The binder covers a patch made of a charged helix, neighbouring strands and several loops. This surface belongs to a formylmethanofuran dehydrogenase subunit E domain-containing protein from Methanotrichaceae, and the sequence here may be just one domain of it.

Target: MRPSTADGAAGAGGSILEETIERAVEFHGHLGPFLVLGVRMGLFARRELDSAPGEMEAAVKTGAVPSLSCLLDGIQVSAGCTLGRGNISVEPPGIAEAEFSASGRRVTIRARAEVVGEIKSWRERYASLEEAARKISKRSDEELFSWERGPG

Starting design, a 93-residue minibinder: QPSAYSALGDLFERLYREYERTGDPRLIDRMLAVSRAAGREGEMDVFVGTLDILFYLVKEGKLSRDSLQAMLRGVPPEMRAIAERQWREEFER

Here is the predicted structure of the unmutated complex.
Amino acid sequence: MRPSTADGAAGAGGSILEETIERAVEFHGHLGPFLVLGVRMGLFARRELDSAPGEMEAAVKTGAVPSLSCLLDGIQVSAGCTLGRGNISVEPPGIAEAEFSASGRRVTIRARAEVVGEIKSWRERYASLEEAARKISKRSDEELFSWERGPG
Amino acid sequence: QPSAYSALGDLFERLYREYERTGDPRLIDRMLAVSRAAGREGEMDVFVGTLDILFYLVKEGKLSRDSLQAMLRGVPPEMRAIAERQWREEFER
Repeated sequence: MRPSTADGAAGAGGSILEETIERAVEFHGHLGPFLVLGVRMGLFARRELDSAPGEMEAAVKTGAVPSLSCLLDGIQVSAGCTLGRGNISVEPPGIAEAEFSASGRRVTIRARAEVVGEIKSWRERYASLEEAARKISKRSDEELFSWERGPG
Repeated sequence: QPSAYSALGDLFERLYREYERTGDPRLIDRMLAVSRAAGREGEMDVFVGTLDILFYLVKEGKLSRDSLQAMLRGVPPEMRAIAERQWREEFER
């Protein structure tokens, strides 16, 4: 039963991530670390819920205030949850958290506080937001996120 | 130390999840204490990241501005300045 964890992961794990980030950058207009977090969050949700893009619903708590709301664009591209499809909602007031659901299952994913802090204070260690984004993209899911599965 | 993993960050996350589940306001007091400890220990990423959540709780009416300011009195002046700049950049019109 599953579009598999091999949905671009087998031998091409970095390939699907790289391709998705490229699409997100084209949609969004530039490469940034919250955009990458959103891409990673949506890809993680697809694996956790065994779902194809567009088959999930997302409730995103970033609000519409940049720069944190850039995470929303990453989710829209990676998870196929978009305003136009009617399967995404944006909730105030601005934390890096989203809940995904499909087929009676749910996962709530939040970026770890220290990751958000690293991004918001990026000038202390990175030459650019693009460099921060590239570093973030290489971290494991456990380093980036905490998550909770819920009953359907 | 470039580790993305932090004991104070983990504790804050657990407290916040329990607060989400129970609504117990005493957990907010504990979250304030953890953020203060991060600021005192110079763990900037954890301090900035936990402030993000604390600012959210202020906007939701769950944490008073006075309580947040009291916590900030317990961190070094340079960390307090960072918190004040973060507030202006994130929430002022």

All structures and binding effects here are computed, not measured. Every swap is made in the binder, and each mutant is built from, and compared with, the best design so far.

What does Met44→Ile do in helix 3?

Prediction: The swap is harmless, but brings no gain and is not kept. Methionine rests against the target's Ser121 and Glu124, while the shorter isoleucine only grazes Glu124, so that packing seems to matter little here.

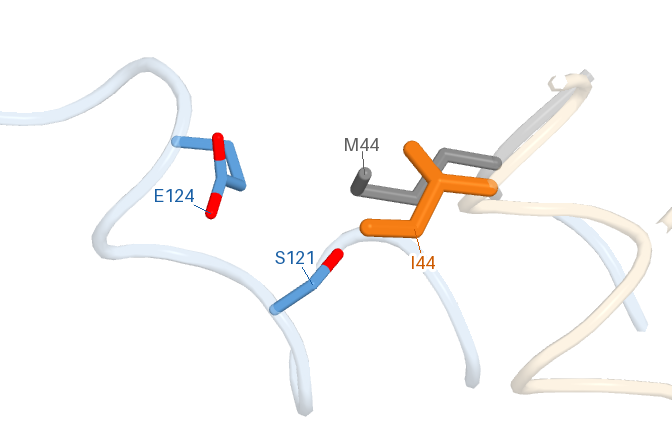
Met44→Ile near the target's Ser121 and Glu124, with the old side chain gray, the new one orange and target residues blue. Dashes in these pictures mark polar contacts in a single prediction; the text follows the consensus of the predictions, so the two can differ.

How do Arg17→Asp in helix 1 and Glu90→Tyr in helix 5 fare?

Prediction: Modelled binding is weaker, and the pair is dropped. Arg17 hydrogen-bonds to the target's Ser146 and forms a salt bridge with its Glu148; aspartate pairs with the target's Arg110 instead. Tyr90 gives up a salt bridge to the target's Lys120 and just brushes its Pro93.

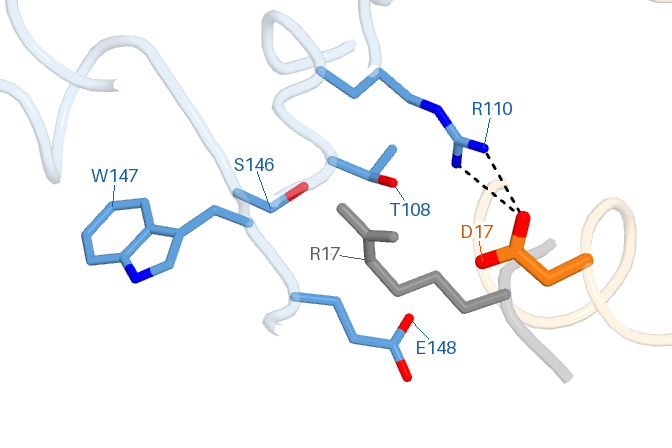
Arg17→Asp near the target's Arg110, Ser146 and Glu148.

What if Glu90→Tyr comes with Tyr5→Glu in the opening loop?

Prediction: The modelled interaction gets stronger, and both swaps stay. Position 5 loses contact with the target's Arg112, while Tyr90 lies against its Gly94, whose lack of a side chain may leave room for a ring. Since both mutants carry Tyr90, Asp17 is the likelier cause of the previous loss.

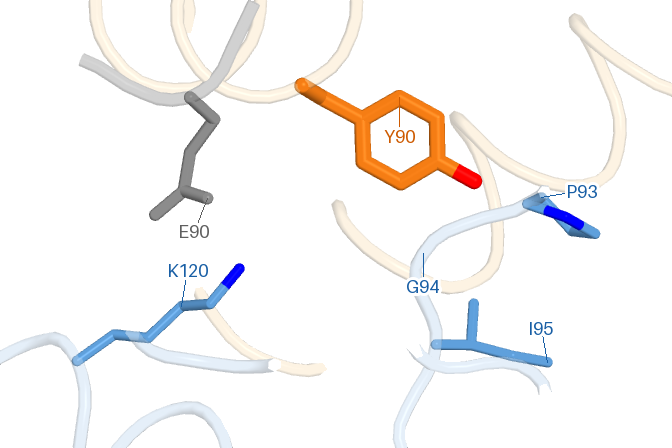
Glu90→Tyr near the target's Pro93, Gly94 and Lys120.

What follows from Ser3→Trp in the opening loop and Val48→Gln in helix 3?

Prediction: The pair is very harmful, leaving no reliable placement of the binder. Ser3 has no lasting contact, but Val48 fits against the target's Gly117 and Lys120. A longer, polar glutamine may not suit that close fit, though tryptophan could also be responsible.

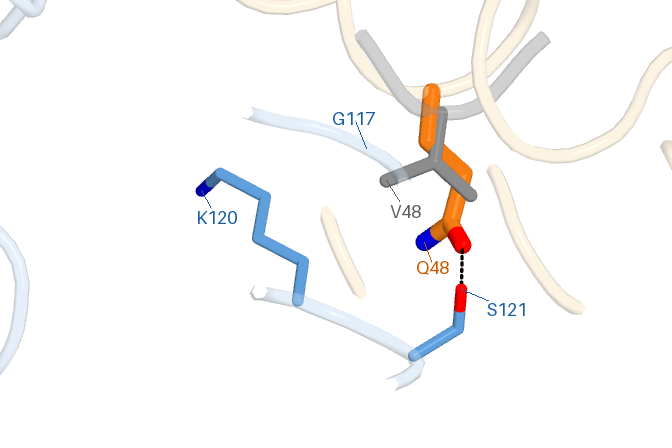
Val48→Gln near the target's Gly117, Lys120 and Ser121.

What about Pro2→Glu in the opening loop with Asp45→Pro in helix 3?

Prediction: The effect is positive, and both are carried forward. Neither residue at position 2 holds onto the target. Asp45 bonds to the target's Ser121 and Arg125, but also puts a negative charge beside its Glu118. Proline touches Glu118 without that repulsion, which may outweigh the lost bonds.

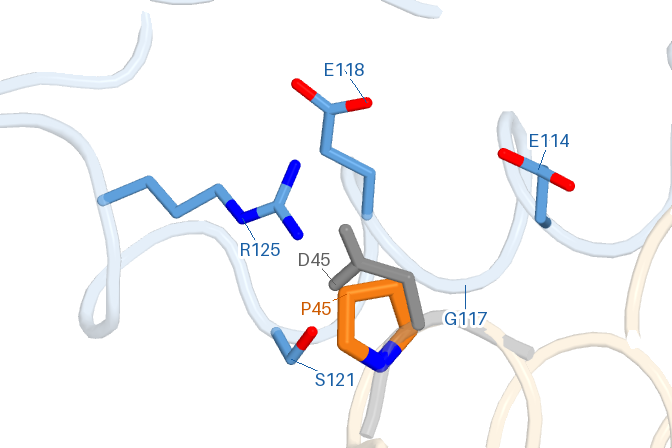
Asp45→Pro near the target's Glu118, Ser121 and Arg125.

What happens with Glu13→Ala in helix 1 and Val46→Ala in helix 3?

Prediction: The effect is strongly negative, and no dependable complex emerges. Alanine cannot reproduce Glu13's salt bridge to the target's Arg110 or its hydrogen bond to Ser146. Val46 only skims the target's Glu114, so losing the glutamate is the more plausible cause.

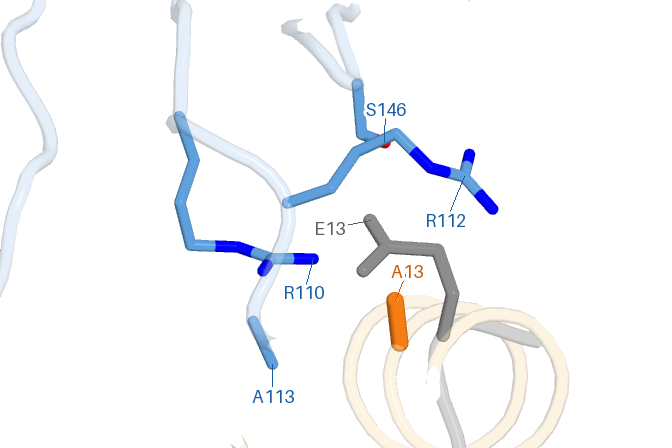
Glu13→Ala near the target's Arg110, Arg112 and Ser146, with the mutant laid onto the earlier pose.

How does the design respond to Pro45→Asp and Tyr90→Asp?

Prediction: Computed binding is much weaker, so neither stays. Asp45 regains the salt bridge to the target's Arg125, along with the repulsion from its Glu118. Asp90 loses the ring's contact with the target's Gly94 and scarcely reaches its Lys120. Both changes may contribute.

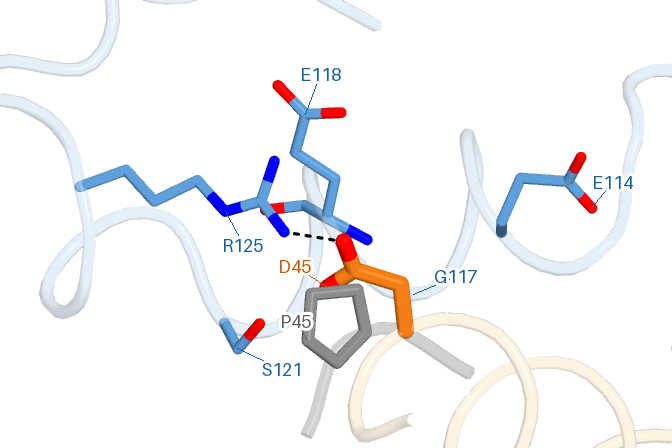
Pro45→Asp near the target's Glu114, Glu118 and Arg125.

What does Gly9→Ala do in helix 1?

Prediction: The modelled interaction is essentially unchanged, and glycine remains. The added methyl group turns a glancing contact with the target's Glu114 into a fuller one, apparently without benefit.

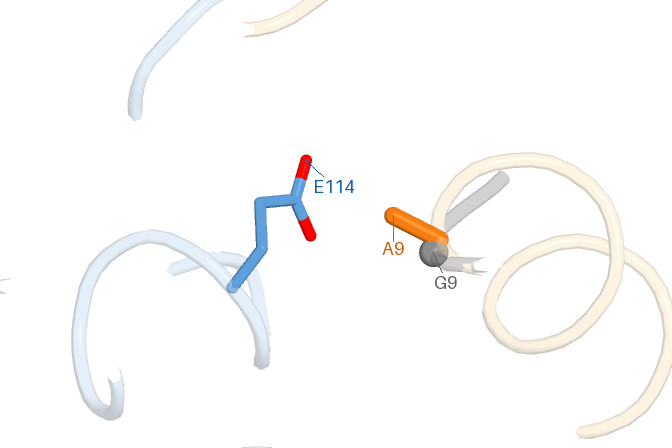
Gly9→Ala beside the target's Glu114.

How do Tyr56→His and Glu60→Lys fare in helix 3?

Prediction: Together they are harmless, though not adopted. Histidine lies against the target's Pro93 and Ile95 as tyrosine does, suggesting that either ring can cover this nonpolar spot. Lys60 loses only a faint contact with the target's Pro93.

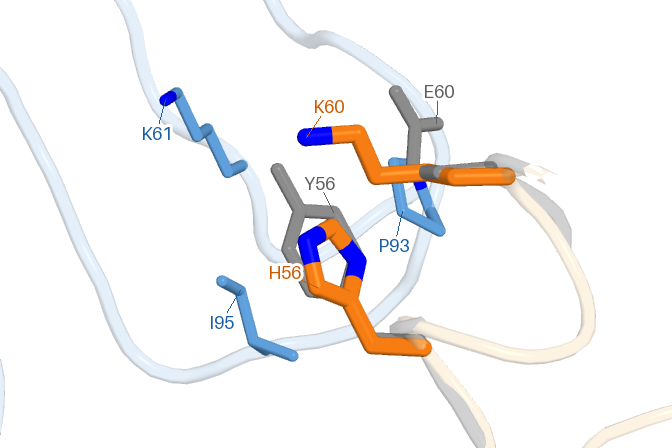
Tyr56→His and Glu60→Lys near the target's Lys61, Pro93 and Ile95.

What comes of Glu89→Arg in helix 5 and Arg93→Leu at the binder's tail?

Prediction: The pair is computed to be highly unfavorable and is discarded. Position 89 has no stable contact either way. Arg93 leans on the target's Val65, and leucine does not, perhaps because it is too short.

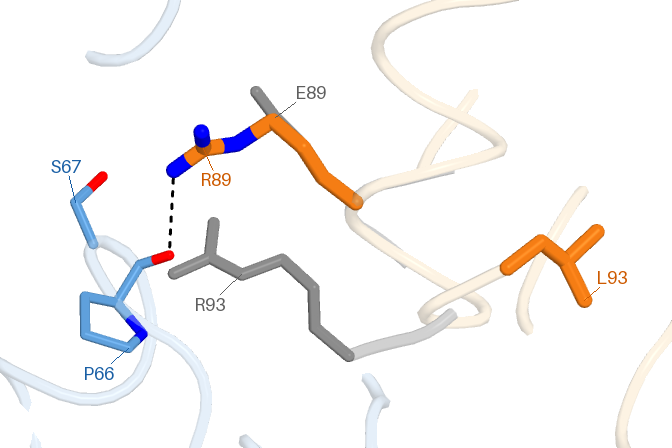
Arg93→Leu and Glu89→Arg with the target's Pro66 and Ser67, the old binder laid onto the new pose.

What does Glu5→Pro do in the opening loop?

Prediction: The swap is helpful and joins the best design so far. Glu5 by now has a salt bridge to the target's Arg125, whereas proline only brushes its Glu114. However, Glu114 gains a backbone hydrogen bond with the binder's Ser6 and contact with its Val46, and no longer sits close to the binder's like-charged Asp10. Proline's rigidity may set the loop in a better position.

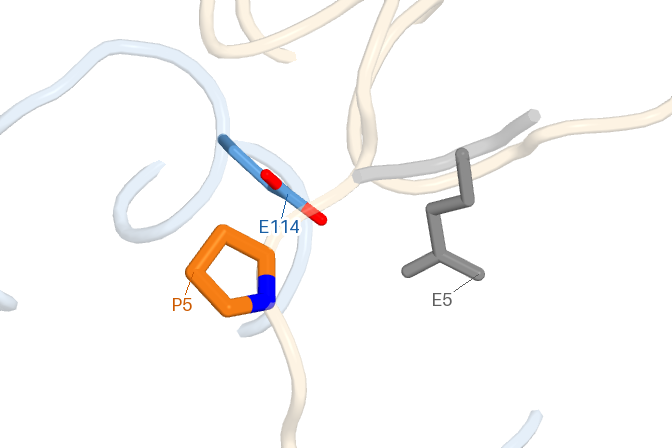
Glu5→Pro near the target's Glu114, with the old binder laid onto the new pose.

What if Ser6→His in that loop accompanies Lys59→Arg in helix 3?

Prediction: The modelled interaction gets weaker, and both are dropped. His6 loses the backbone hydrogen bond to the target's Glu114, and the binder's Asp10 is again near that acid. Arg59 touches the target's Pro93 more lightly than lysine does. Either loosening could explain the result.

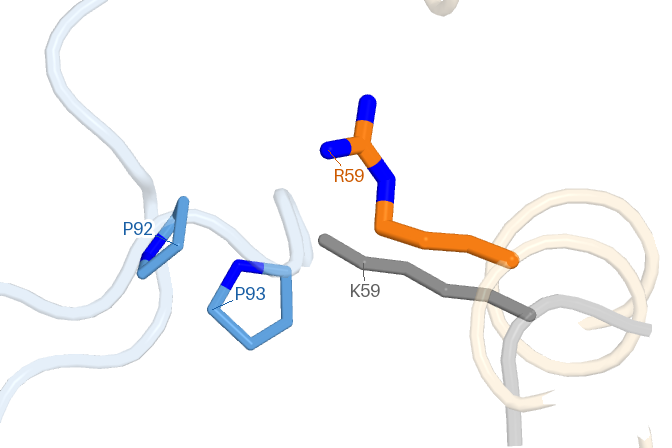
Lys59→Arg near the target's Pro92 and Pro93.

How do Arg17→Leu and Tyr56→Gln fare?

Prediction: Expected binding is far weaker, and the binder shifts. Leu17 rests on the target's Arg110 but cannot replace arginine's bonds to its Ser146, Trp147 backbone and Glu148. Gln56 hydrogen-bonds to the backbone of the target's Pro93 but leaves its Ile95. Neither exchange is kept, and their costs cannot be separated.

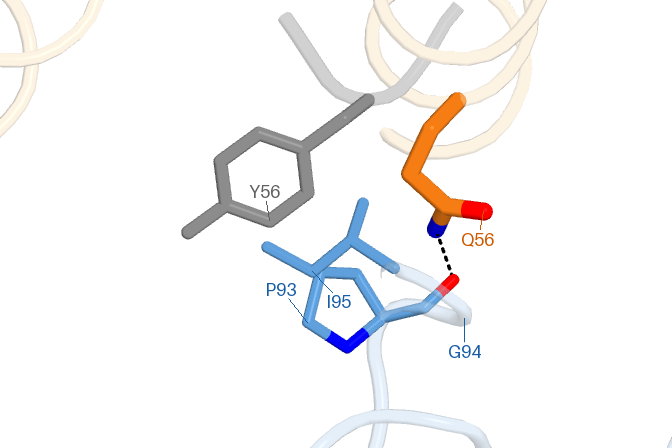
Tyr56→Gln near the target's Pro93, Gly94 and Ile95.

What about Arg17→Lys with Met44→Ile?

Prediction: The combination is computed to be favorable, and both swaps stay. Lys17 keeps the hydrogen bond to the backbone of the target's Trp147, while giving up its Ser146 and Glu148. Ile44 sits against the target's Glu124, which methionine now only grazes. Isoleucine alone made no difference earlier, but in a different background, so the credit remains uncertain.

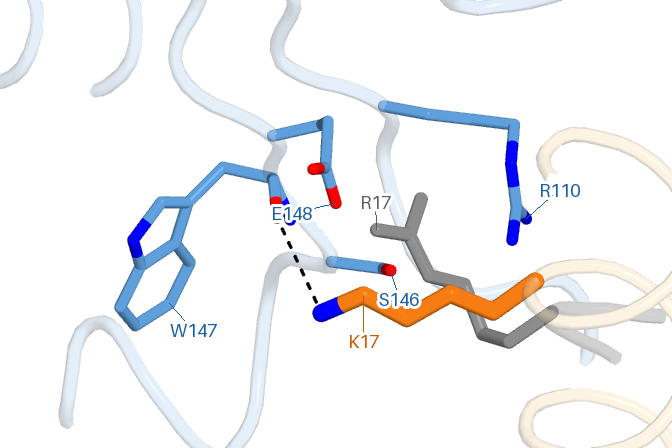
Arg17→Lys near the target's Ser146, Trp147 and Glu148.

What do Ile44→His and Val46→Tyr do in helix 3?

Prediction: They are very harmful and are set aside. His44 has little hold on the target's Glu124, while Tyr46 meets its Glu114 as valine does. The binder moves and its Ser6 loses the bond to Glu114, suggesting that the added bulk is hard to accommodate.

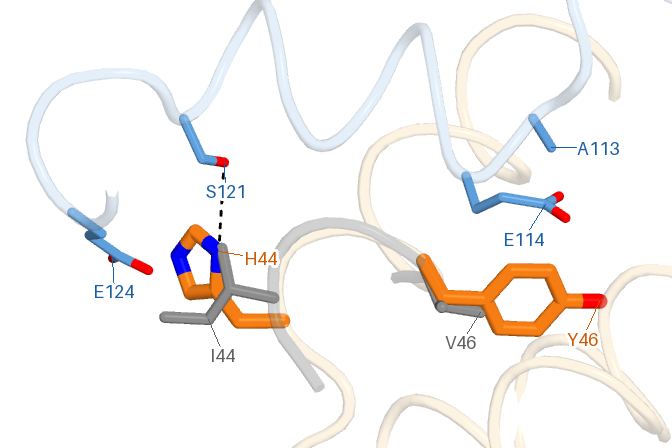
Ile44→His and Val46→Tyr near the target's Glu114 and Glu124.

What follows from Asp52→Lys in helix 3 and Tyr90→Val?

Prediction: The effect is severely negative, with no trustworthy bound arrangement. Asp52 forms a salt bridge with the target's Lys120, which lysine would be expected to repel. Valine also lacks the reach and hydroxyl of Tyr90, which by now hydrogen-bonds to the backbone of the target's Pro93.

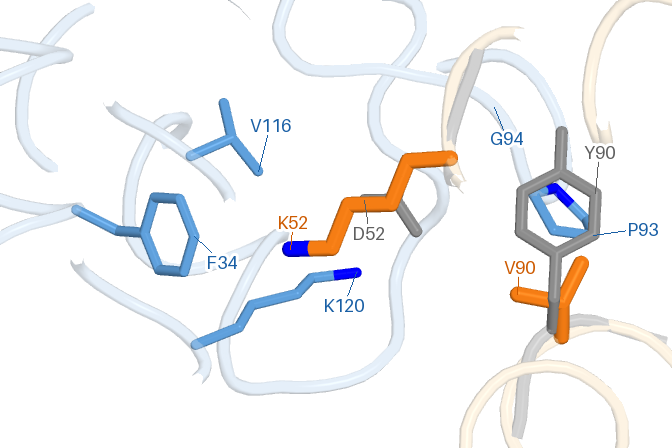
Asp52→Lys and Tyr90→Val near the target's Pro93 and Lys120, with the mutant laid onto the earlier pose.

How does helix 3 take Gly49→Tyr and Asp52→Gln?

Prediction: The modelled interaction gets much weaker, so neither is retained. Gly49 lightly touches the target's Ala113 and Gly117; tyrosine presses against its Ala113 and Val116, possibly wedging the helices apart. Gln52 still touches the target's Lys120 but loses the salt bridge. The binder shifts, and its Ser6 and Glu13 lose hydrogen bonds.

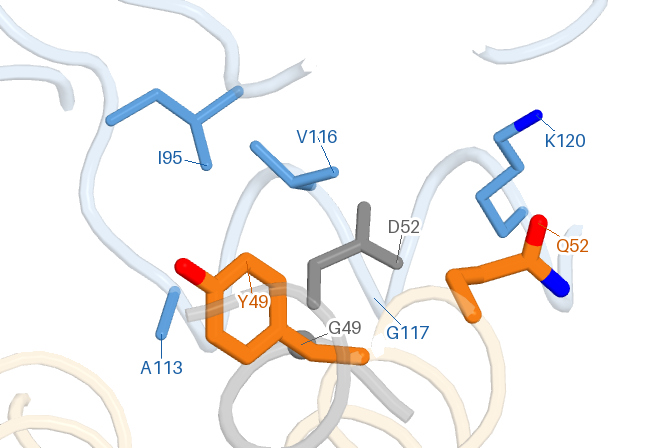
Gly49→Tyr and Asp52→Gln near the target's Ala113, Val116 and Lys120.

What does Arg93→Asn do at the binder's tail?

Prediction: The swap is unfavorable, and arginine stays. Arg93 lies along the target's Val65 and hydrogen-bonds to the backbone of its Pro66, while asparagine makes no lasting contact. As with leucine, a shorter side chain seems unable to reach this loop.

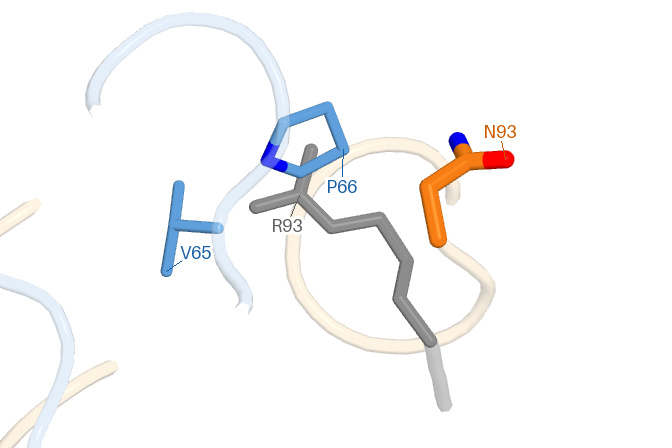
Arg93→Asn near the target's Val65 and Pro66.

The best design overall carries Pro2→Glu, Tyr5→Pro, Arg17→Lys, Met44→Ile, Asp45→Pro and Glu90→Tyr. Its predicted binding is far stronger than the starting design's, and its interface is modelled with confidence.

Final design: QESAPSALGDLFERLYKEYERTGDPRLIDRMLAVSRAAGREGEIPVFVGTLDILFYLVKEGKLSRDSLQAMLRGVPPEMRAIAERQWREYFER

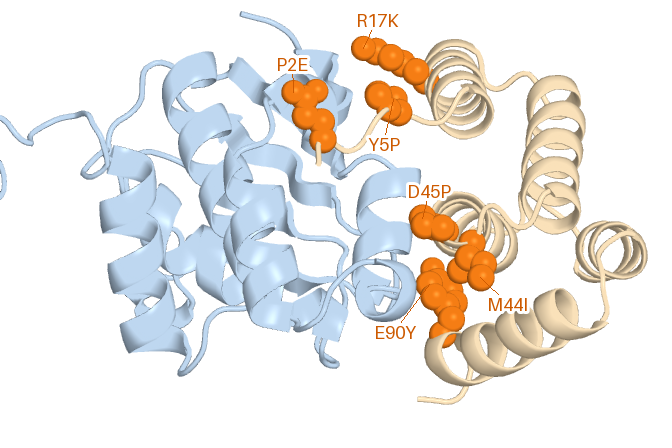
The whole final complex, with the target pale blue, the binder pale orange and side chains that differ from the start as orange spheres.

For this target, the predictions favor acids at binder positions 13 and 52, facing the target's Arg110 and Lys120, and a long, positive side chain at 17 that bonds to the backbone of its Trp147. Against the target's helix, they favor compact, uncharged residues: Ile44, Pro45, Val46, Val48 and Gly49. Proline at binder position 5 appears to help Ser6 bond to the target's Glu114. The target's loop from Pro93 to Ile95 suits a ring at binder position 56 and tyrosine at 90, while its Val65 and Pro66 suit the binder's long Arg93.

The predictions argue against bulky residues between the helices, acids beside the target's Glu114 and Glu118, a positive charge facing its Lys120, and shortening the binder's Arg93. Much of this advice is inferred from paired swaps, so it is firmest at binder positions 5 and 93, where single swaps change the predicted outcome.